Sequence edits to a minibinder against a Corynebacterium ArsR family regulator

An exposed β-strand poses a mixed chemical problem: its backbone offers hydrogen bonds, while its side chains present aromatic, polar and charged groups close together. The site considered here, on an ArsR family transcriptional regulator from Corynebacterium, is built around such a strand. All structures are models, and every statement about binding rests on a computed assessment of the interface, not on measurement.

Target: MDSLIERRLAELESRIVALEASASTRPDQKPTVRYDEVAGTVSFGGQAITGAGEVEYQWHRPTDYLRQEAFESSLERVGALAHPVRHAIMQQLLTTSTSVHELVELGIVSSTGTAYHHISALQASGWVRKKDGVLSIPPGRIIPLLTIVAAGENH

Starting 70-residue binder: SAAEKQRERDLAIVRSLERRLRRYASEDSPDNPTPYFVEDEHFELVEVDVEEAIETIKENLFPFAVLIIR

In silico complex, binder last:
């Protein structure tokens, strides 16, 4: 009895320490660049006319930020696009905002149930937003999406 | 040096962007103004006026992102 309680307390203490460590490392701070020690920068941008309107976007980060802090955190968001059905959904949304019902009618998804599965993943990763049953690409994600497509070309 | 060339390339991007932002502002209609967005300290896009967008990109060469919805 007492040794079981001590083991549970040690286990709970370990979990609390892990949560506290995670919380203390969670707040993101924008990196600063020192040009005398810079390993380079990466930038992308463009202008796009879509069915949702016209956007212009310019983006800059230090290479070291991308190699380290951003590299692991980008996996879930980029990985959400690695599916043929989700690719087709995003391609449709680049043309025009579209309802779940319309995705099924267009044959992009086989059913509303399947559609909600893919849309949930795309929403969680920030690629799609839904308002009043209508899906669209957040304006700030349009150029990043197109940049990913461009990076997928043979180089 | 490579660091100086990188700084020059980055500044050229900022100057080009500033010129476009000022042009868009001069073309704005009071009834349908152009929305400008910059990143806050948590990398979230926040709507700002054009002068704040220009100040942000000039004060912090890196990192930044600017979105214009036209």
């Amino acid at each position: 009895m007492d040794s079981l309680i001590e083991r549970r307390l040690a286990e709970l203490e370990s979990r609390i320490v892990a949560l506290e460590a995670s919380a203390s490392t969670r707040p993101d701070q924008k990196p600063t660049v020192r040009y005398d020690e810079v390993a380079g920068t990466v930038s992308f941008g463009g202008q796009a006319i879509t069915g949702a309107g016209e956007v212009e976007y310019q983006w800059h980060r230090p290479t070291d930020y991308l190699r380290q802090e951003a590299f692991e955190s980008s996996l879930e968001r980029v990985g959400a696009l690695a599916h043929p059905v989700r690719h087709a959904i995003m391609q449709q949304l680049l043309t025009t905002s579209t309802s779940v019902h319309e995705l099924v009618e267009l044959g992009i998804v086989s059913s509303t149930g399947t559609a909600y599965h893919h849309i949930s993943a795309l929403q969680a990763s920030g690629w799609v937003r839904k308002k009043d049953g209508v899906l669209s690409i957040p304006p700030g994600r349009i150029i990043p999406l197109l940049t990913i497509v461009a990076a997928g070309e043979n180089h | 040096s490579a660091a100086e060339k990188q700084r020059e390339r980055d500044l050229a991007i900022v100057r080009s962007l500033e010129r476009r932002l000022r042009r868009y502002a001069s073309e704005d209609s009071p009834d349908n103004p152009t929305p400008y967005f910059v990143e806050d300290e948590h990398f979230e896009l926040v709507e700002v006026d054009v002068e704040e967008a220009i100040e942000t990109i000039k004060e912090n060469l890196f990192p930044f992102a600017v979105l214009i919805i036209r």

In the starting model, the binder's third strand pairs with the target strand from Glu54 to His60, and its first helix lies across the adjoining side chains. Edits always refer to the binder. Each mutant is compared with the parent, the best design so far.

1. Q6T, L17A, E41H and R70L. In the first helix, Gln6 hydrogen-bonds to the target's Gly40 backbone and touches its Tyr35, while Leu17 rests on target Gln58. Loop residue Glu41 grazes the target, and Arg70 pairs with target Glu54. Computed binding goes down sharply, and no reliable pose emerges. Shortening both helix side chains may remove support, but the edits cannot be separated.

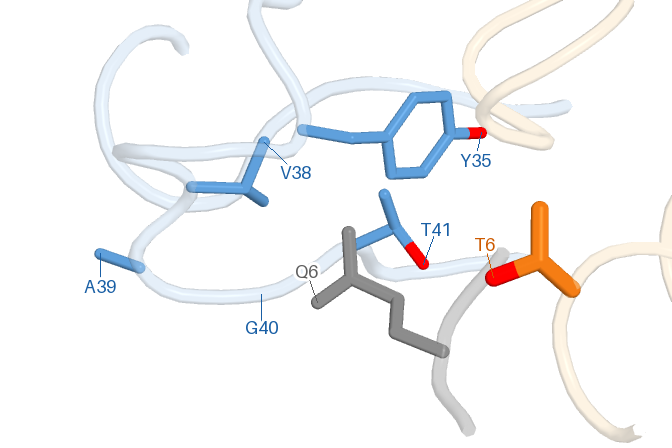
Q6T overlaid on the parent's pose near target Tyr35, Gly40 and Thr41, with the old side chain gray, the new one orange and target residues blue. In every panel, a dashed line is a polar contact in that particular model; the description keeps to bonds found in a majority of the models.

2. D10M, E41Y, L45G and F62Y. Helix residue Asp10 hydrogen-bonds to target Tyr35 and Thr41, and loop residue Phe62 contacts both, along with target Val33 and His60. Glu41 and Leu45 are peripheral. The mutant ranks far lower and cannot be placed with confidence. Methionine cannot reproduce the aspartate's hydrogen bonds, and glycine may weaken the binder's second strand, though neither is tested alone.

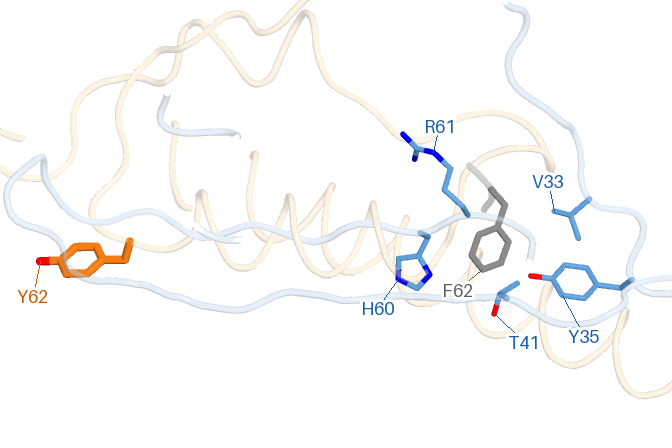
F62Y overlaid on the parent's pose near target Val33, Tyr35 and His60.

3. I13Y. Ile13, in the first helix, lies against target His60. This edit is expected to reduce affinity greatly. The model offers no dependable pose, which suggests that a large ring with a polar tip is poorly accommodated where the helix meets the target strand.

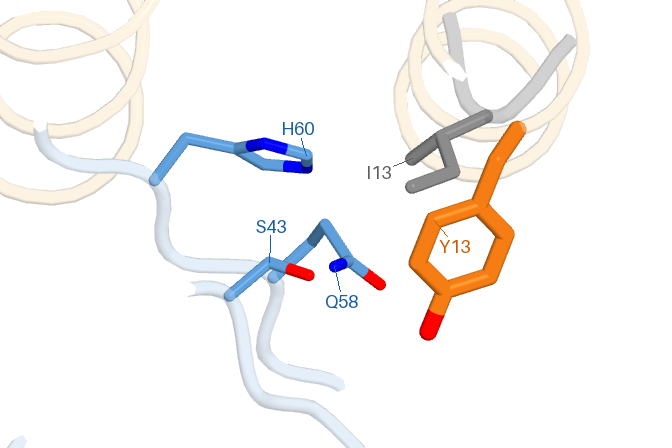
I13Y overlaid on the parent's pose near target Ser43, Gln58 and His60.

4. D40E. Asp40, in the binder's first strand, only brushes target Lys30. Computed binding falls steeply, and the pose becomes uncertain. The charge is preserved and the old contact is marginal, so the contacts do not explain this result.

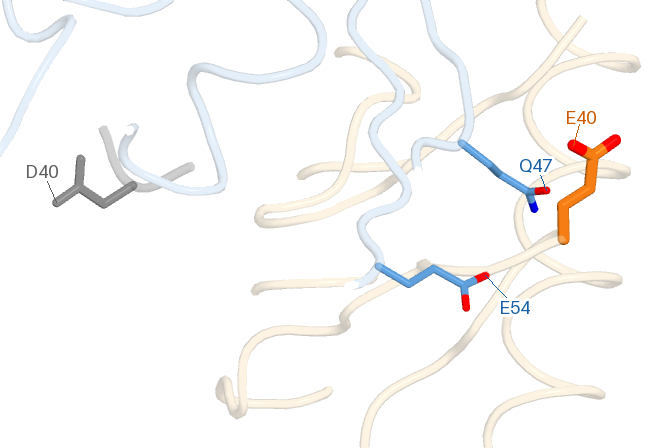
D40E overlaid on the parent's pose, with target Gln47 and Glu54.

5. D40N, F43G, F62E and P63S. Asp40 is marginal, but Phe43, in the second strand, contacts target Lys30, Pro31, Arg61 and Tyr65. Phe62 covers the patch around target Tyr35, and its loop neighbor Pro63 meets target Lys30, Pro31 and Arg61. The mutant ranks about level with the parent, which is kept. Asn40 and Gly43 make no lasting contact, Glu62 retains only Tyr35, and Ser63 hydrogen-bonds to Arg61. Gains and losses may cancel, or the lost aromatic packing may matter little.

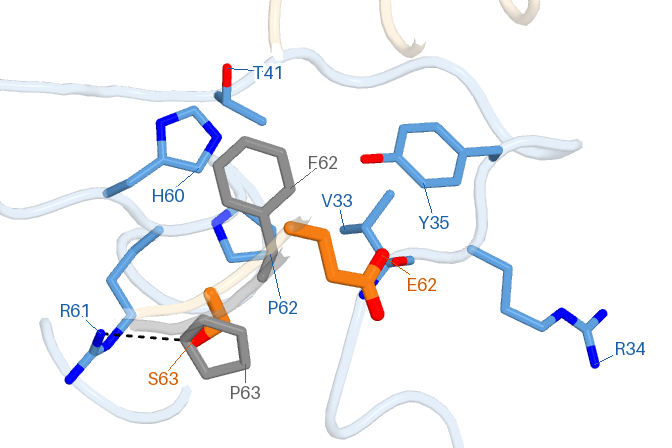
F62E and P63S near target Tyr35, His60 and Arg61.

6. P63S. Pro63 leads into the third strand, packing against target Lys30, Pro31 and Arg61 and making a backbone hydrogen bond to Lys30. Computed binding goes up, and this mutant becomes the parent. Ser63 trades those contacts for a hydrogen bond to Arg61, while binder Phe62 leaves target Val33 and His60. A small hydroxyl side chain probably suits the arginine, and removing the proline ring may let the loop relax.

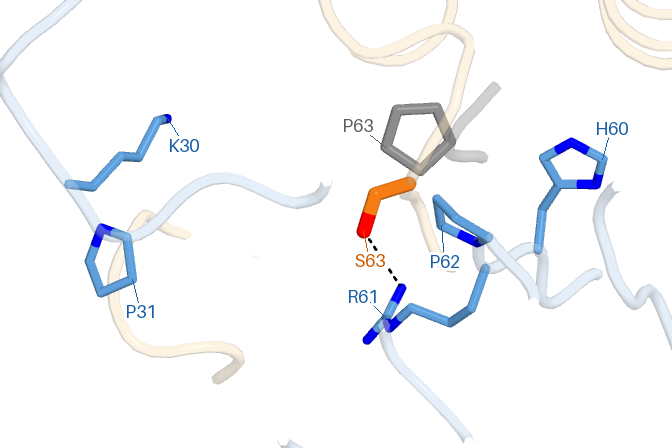
P63S near target Lys30, Pro31 and Arg61.

7. D10N, Y24F, L67F and I68A. In this parent, Asp10 hydrogen-bonds to target Tyr35, Thr41 and His60, and helix residue Tyr24 to target Glu56. In the third strand, Leu67 contacts target Val55, Tyr57, Pro139 and Gly140, while Ile68 pairs with and packs against Glu56. The mutant ranks lower. The pose shifts: Asn10 keeps only the hydrogen bond to Thr41, Phe24 lacks the hydroxyl for Glu56, Phe67 loses Val55 and Pro139, and Ala68 retains just the backbone pairing. Any of these losses could contribute.

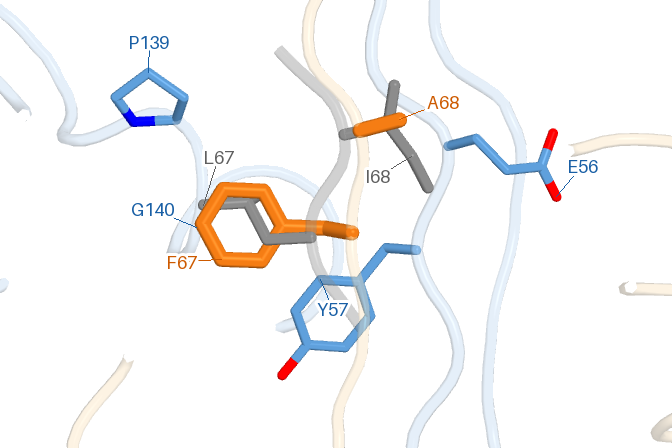
L67F and I68A near target Glu56, Tyr57 and Pro139, with the parent overlaid on the new pose.

8. D10S, P35R, E55R and F62E. Asp10 bonds to target Tyr35, Thr41 and His60, and Phe62 now rests only on Tyr35. Pro35, in the first strand, and Glu55, in the second helix, have no persistent target contact. Together the edits are expected to enhance affinity, and all four are carried forward. Ser10 hydrogen-bonds to and packs against His60, Glu62 hardly touches the target, and neither new arginine engages it. Binder Gln6 regains its bond to target Gly40, and binder Ile13 again meets His60. The smaller serine may let the helix settle, but no single edit can be credited.

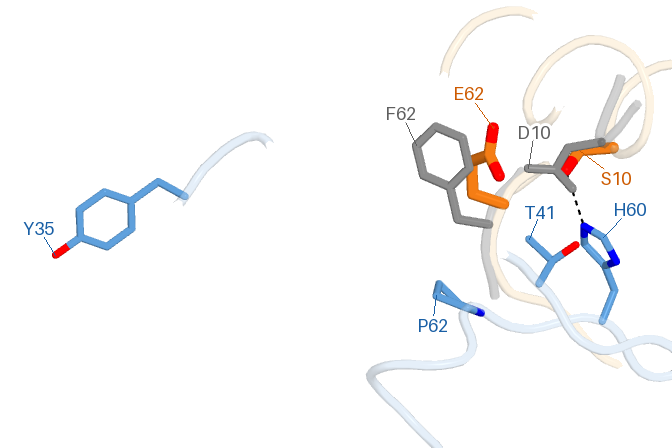
D10S and F62E near target Tyr35, Thr41 and His60.

9. S10N, L45V, L67M and I68V. Ser10 bonds to target His60, Leu45 skims target Tyr57 and Gly140, Leu67 contacts both of those and target Pro139, and Ile68 pairs with target Glu56. Computed binding drops markedly. Asn10 bonds to target Thr41 instead, Val45 loses contact, Met67 exchanges Gly140 for target Val55, and Val68 keeps the pairing. Binder Gln6 and Ser63 lose their hydrogen bonds to target Gly40 and Arg61, so the cost may be spread across the interface.

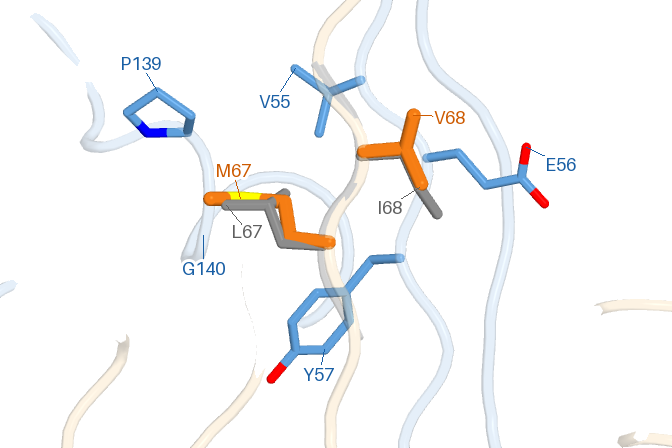
L67M and I68V near target Val55, Glu56 and Tyr57, with the parent overlaid on the new pose.

10. I13H. Ile13 now packs against both Gln58 and His60 of the target. The mutant ranks far below the parent. His13 scarcely reaches either, and binder Ser10 and Phe64 lose their packing on His60 and Gln58, respectively. Taken with I13Y, this suggests that a branched aliphatic group fits here better than a flat ring bearing polar atoms.

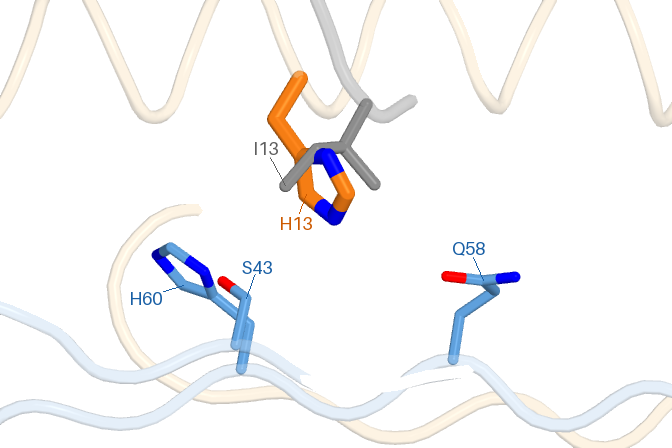
I13H near target Ser43, Gln58 and His60.

11. L61M. Leu61, in the loop before the third strand, makes only glancing contact with target His60. Computed binding is essentially unchanged, and leucine stays. Met61 is just as peripheral, so there is probably little to gain or lose.

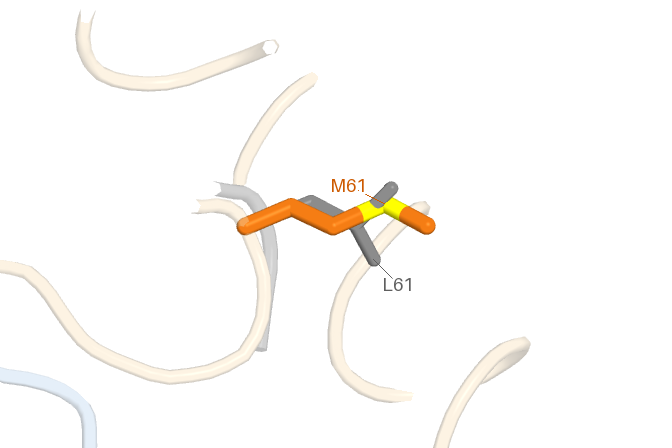
L61M, with no target residue close enough to be drawn.

12. L67I. Leu67 sits against target Tyr57, Pro139 and Gly140. The edit is expected to reduce affinity. Ile67 misses Pro139, and binder Ala65 loses contact with Tyr57. The two isomers are similarly hydrophobic, so shape is the likely cause: isoleucine branches nearer the backbone and may fill this patch less well.

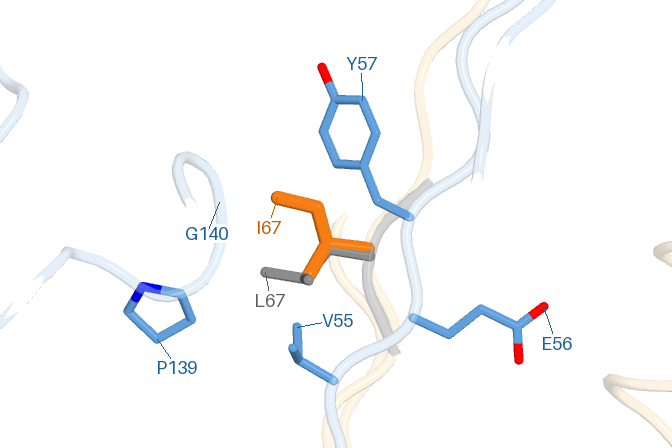
L67I near target Tyr57, Pro139 and Gly140.

13. S10L. Ser10 both touches and hydrogen-bonds to target His60. Computed binding goes down. Leu10 still packs on the histidine but cannot hydrogen-bond through its side chain, and the pose moves. The lost hydroxyl, the added bulk, or both may be responsible.

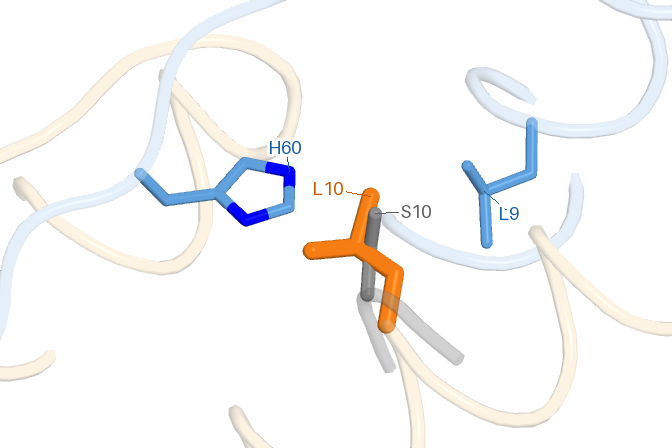
S10L near target Leu9 and His60, with the parent overlaid on the new pose.

14. A3S. Ala3, near the start of the first helix, makes no consistent contact with the target. The ranking is about the same, and the edit is not retained. Ser3 also finds no partner, as would be expected outside the interface.

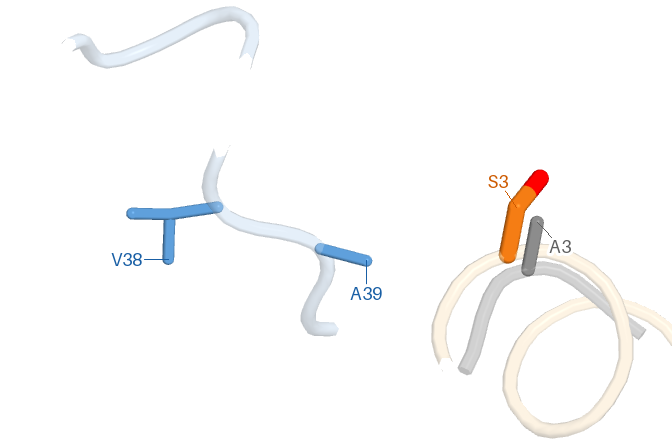
A3S near target Val38 and Ala39.

15. L61A. Leu61 lies at the fringe of the interface, by target His60. No appreciable change in affinity is predicted, and the parent is kept. Ala61 makes the same faint contact. With methionine also neutral, side-chain size appears to matter little here.

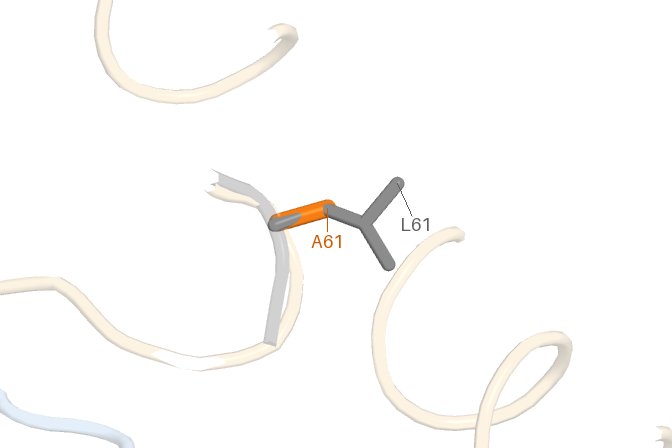
L61A, with no target residue within drawing range.

16. S10Q, A65M, L67H and R70N. Ser10 bonds to target His60. Along the third strand, Ala65 contacts target Tyr57 and Trp59, Leu67 occupies the patch by target Pro139, and Arg70 pairs with target Glu54. A large reduction in affinity is expected, and no trustworthy pose is found. Crowding at positions 10 and 65, or a polar ring at 67, are plausible causes that this mutant cannot distinguish.

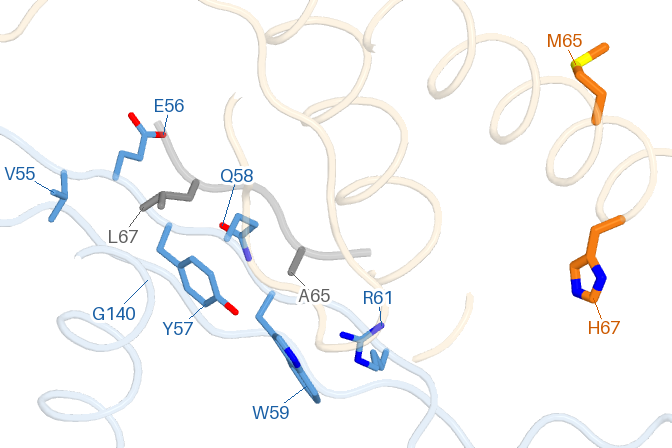
L67H and A65M overlaid on the parent's pose near target Tyr57, Trp59 and Gly140.

17. Q6F, E62I, S63P and V66S. Gln6 hydrogen-bonds to the target's Gly40 backbone, Glu62 is marginal, Ser63 bonds to target Arg61, and Val66 pairs with and packs against target Gln58. The mutant ranks much lower. In a shifted pose, Phe6 meets target Leu12, Ile62 contacts target His60 and Pro62, Pro63 packs on Arg61, and Ser66 keeps only the backbone pairing. Binder Ser10 also leaves His60. The new nonpolar contacts apparently fail to compensate for the lost side-chain hydrogen bonds and packing.

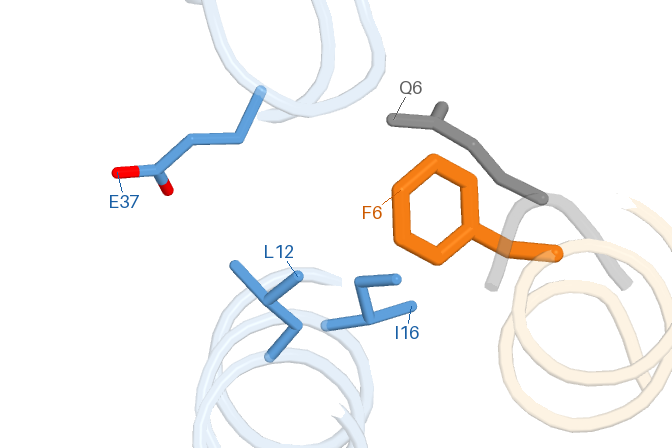
Q6F near target Leu12, Ile16 and Glu37, with the parent overlaid on the new pose.

18. L67F. Leu67 contacts target Tyr57, Pro139 and Gly140. Computed binding goes down. Phe67 keeps these contacts and adds target Val55, but binder Val66 and Ile69 lose their packing on target Gln58 and Pro139, respectively. The larger ring may gain surface at the expense of its neighbors' fit.

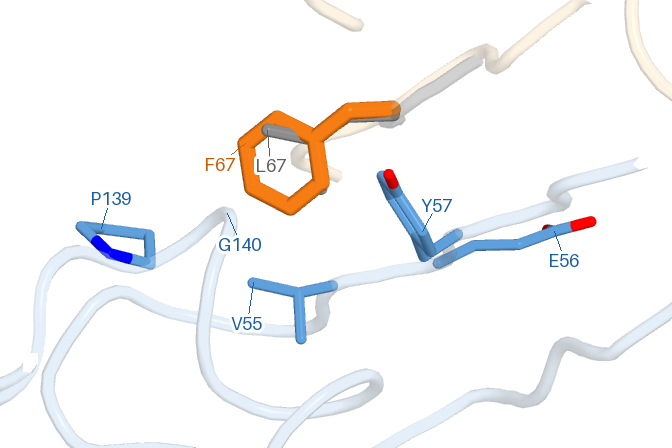
L67F near target Val55, Tyr57 and Pro139, with the parent overlaid on the new pose.

The best design overall is mutant 8, which carries D10S, P35R, E55R, F62E and P63S. It ranks far higher than the starting binder, and its interface is predicted with confidence.

Final binder: SAAEKQRERSLAIVRSLERRLRRYASEDSPDNPTRYFVEDEHFELVEVDVEEAIRTIKENLESFAVLIIR

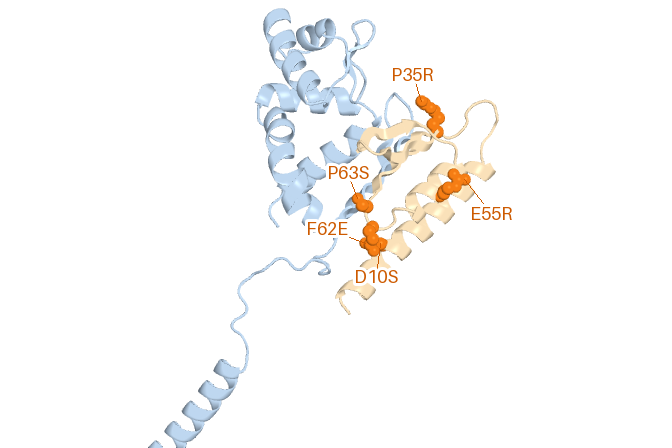
The final complex, with the target pale blue, the binder pale orange and side chains that differ from the start as orange spheres.

For this target, the predictions favor a binder that extends its sheet, with binder Phe64, Val66, Ile68 and Arg70 pairing through the backbone with target His60, Gln58, Glu56 and Glu54. Between them, binder Ala65, Leu67 and Ile69 cover the patch formed by target Tyr57, Trp59, Pro139 and Gly140. Position 67 prefers leucine to either isoleucine or phenylalanine. In the preceding loop, serine at 63, hydrogen-bonded to target Arg61, is favored over proline.

On the binder's helix, the predictions favor aliphatic isoleucine at 13, against target Gln58 and His60, and small, polar serine over leucine at 10. The best model also retains binder Gln6 at target Gly40, Leu17 on target Gln58, Arg20 and Tyr24 at target Glu56, and a salt bridge from Glu39 to target Arg61, although none is tested alone. Binder positions 3 and 61 tolerate the substitutions tried. The changes to avoid are polar rings at 13, a bulky hydrophobe at 10, a larger or β-branched side chain at 67 and, for reasons the contacts do not reveal, glutamate at 40.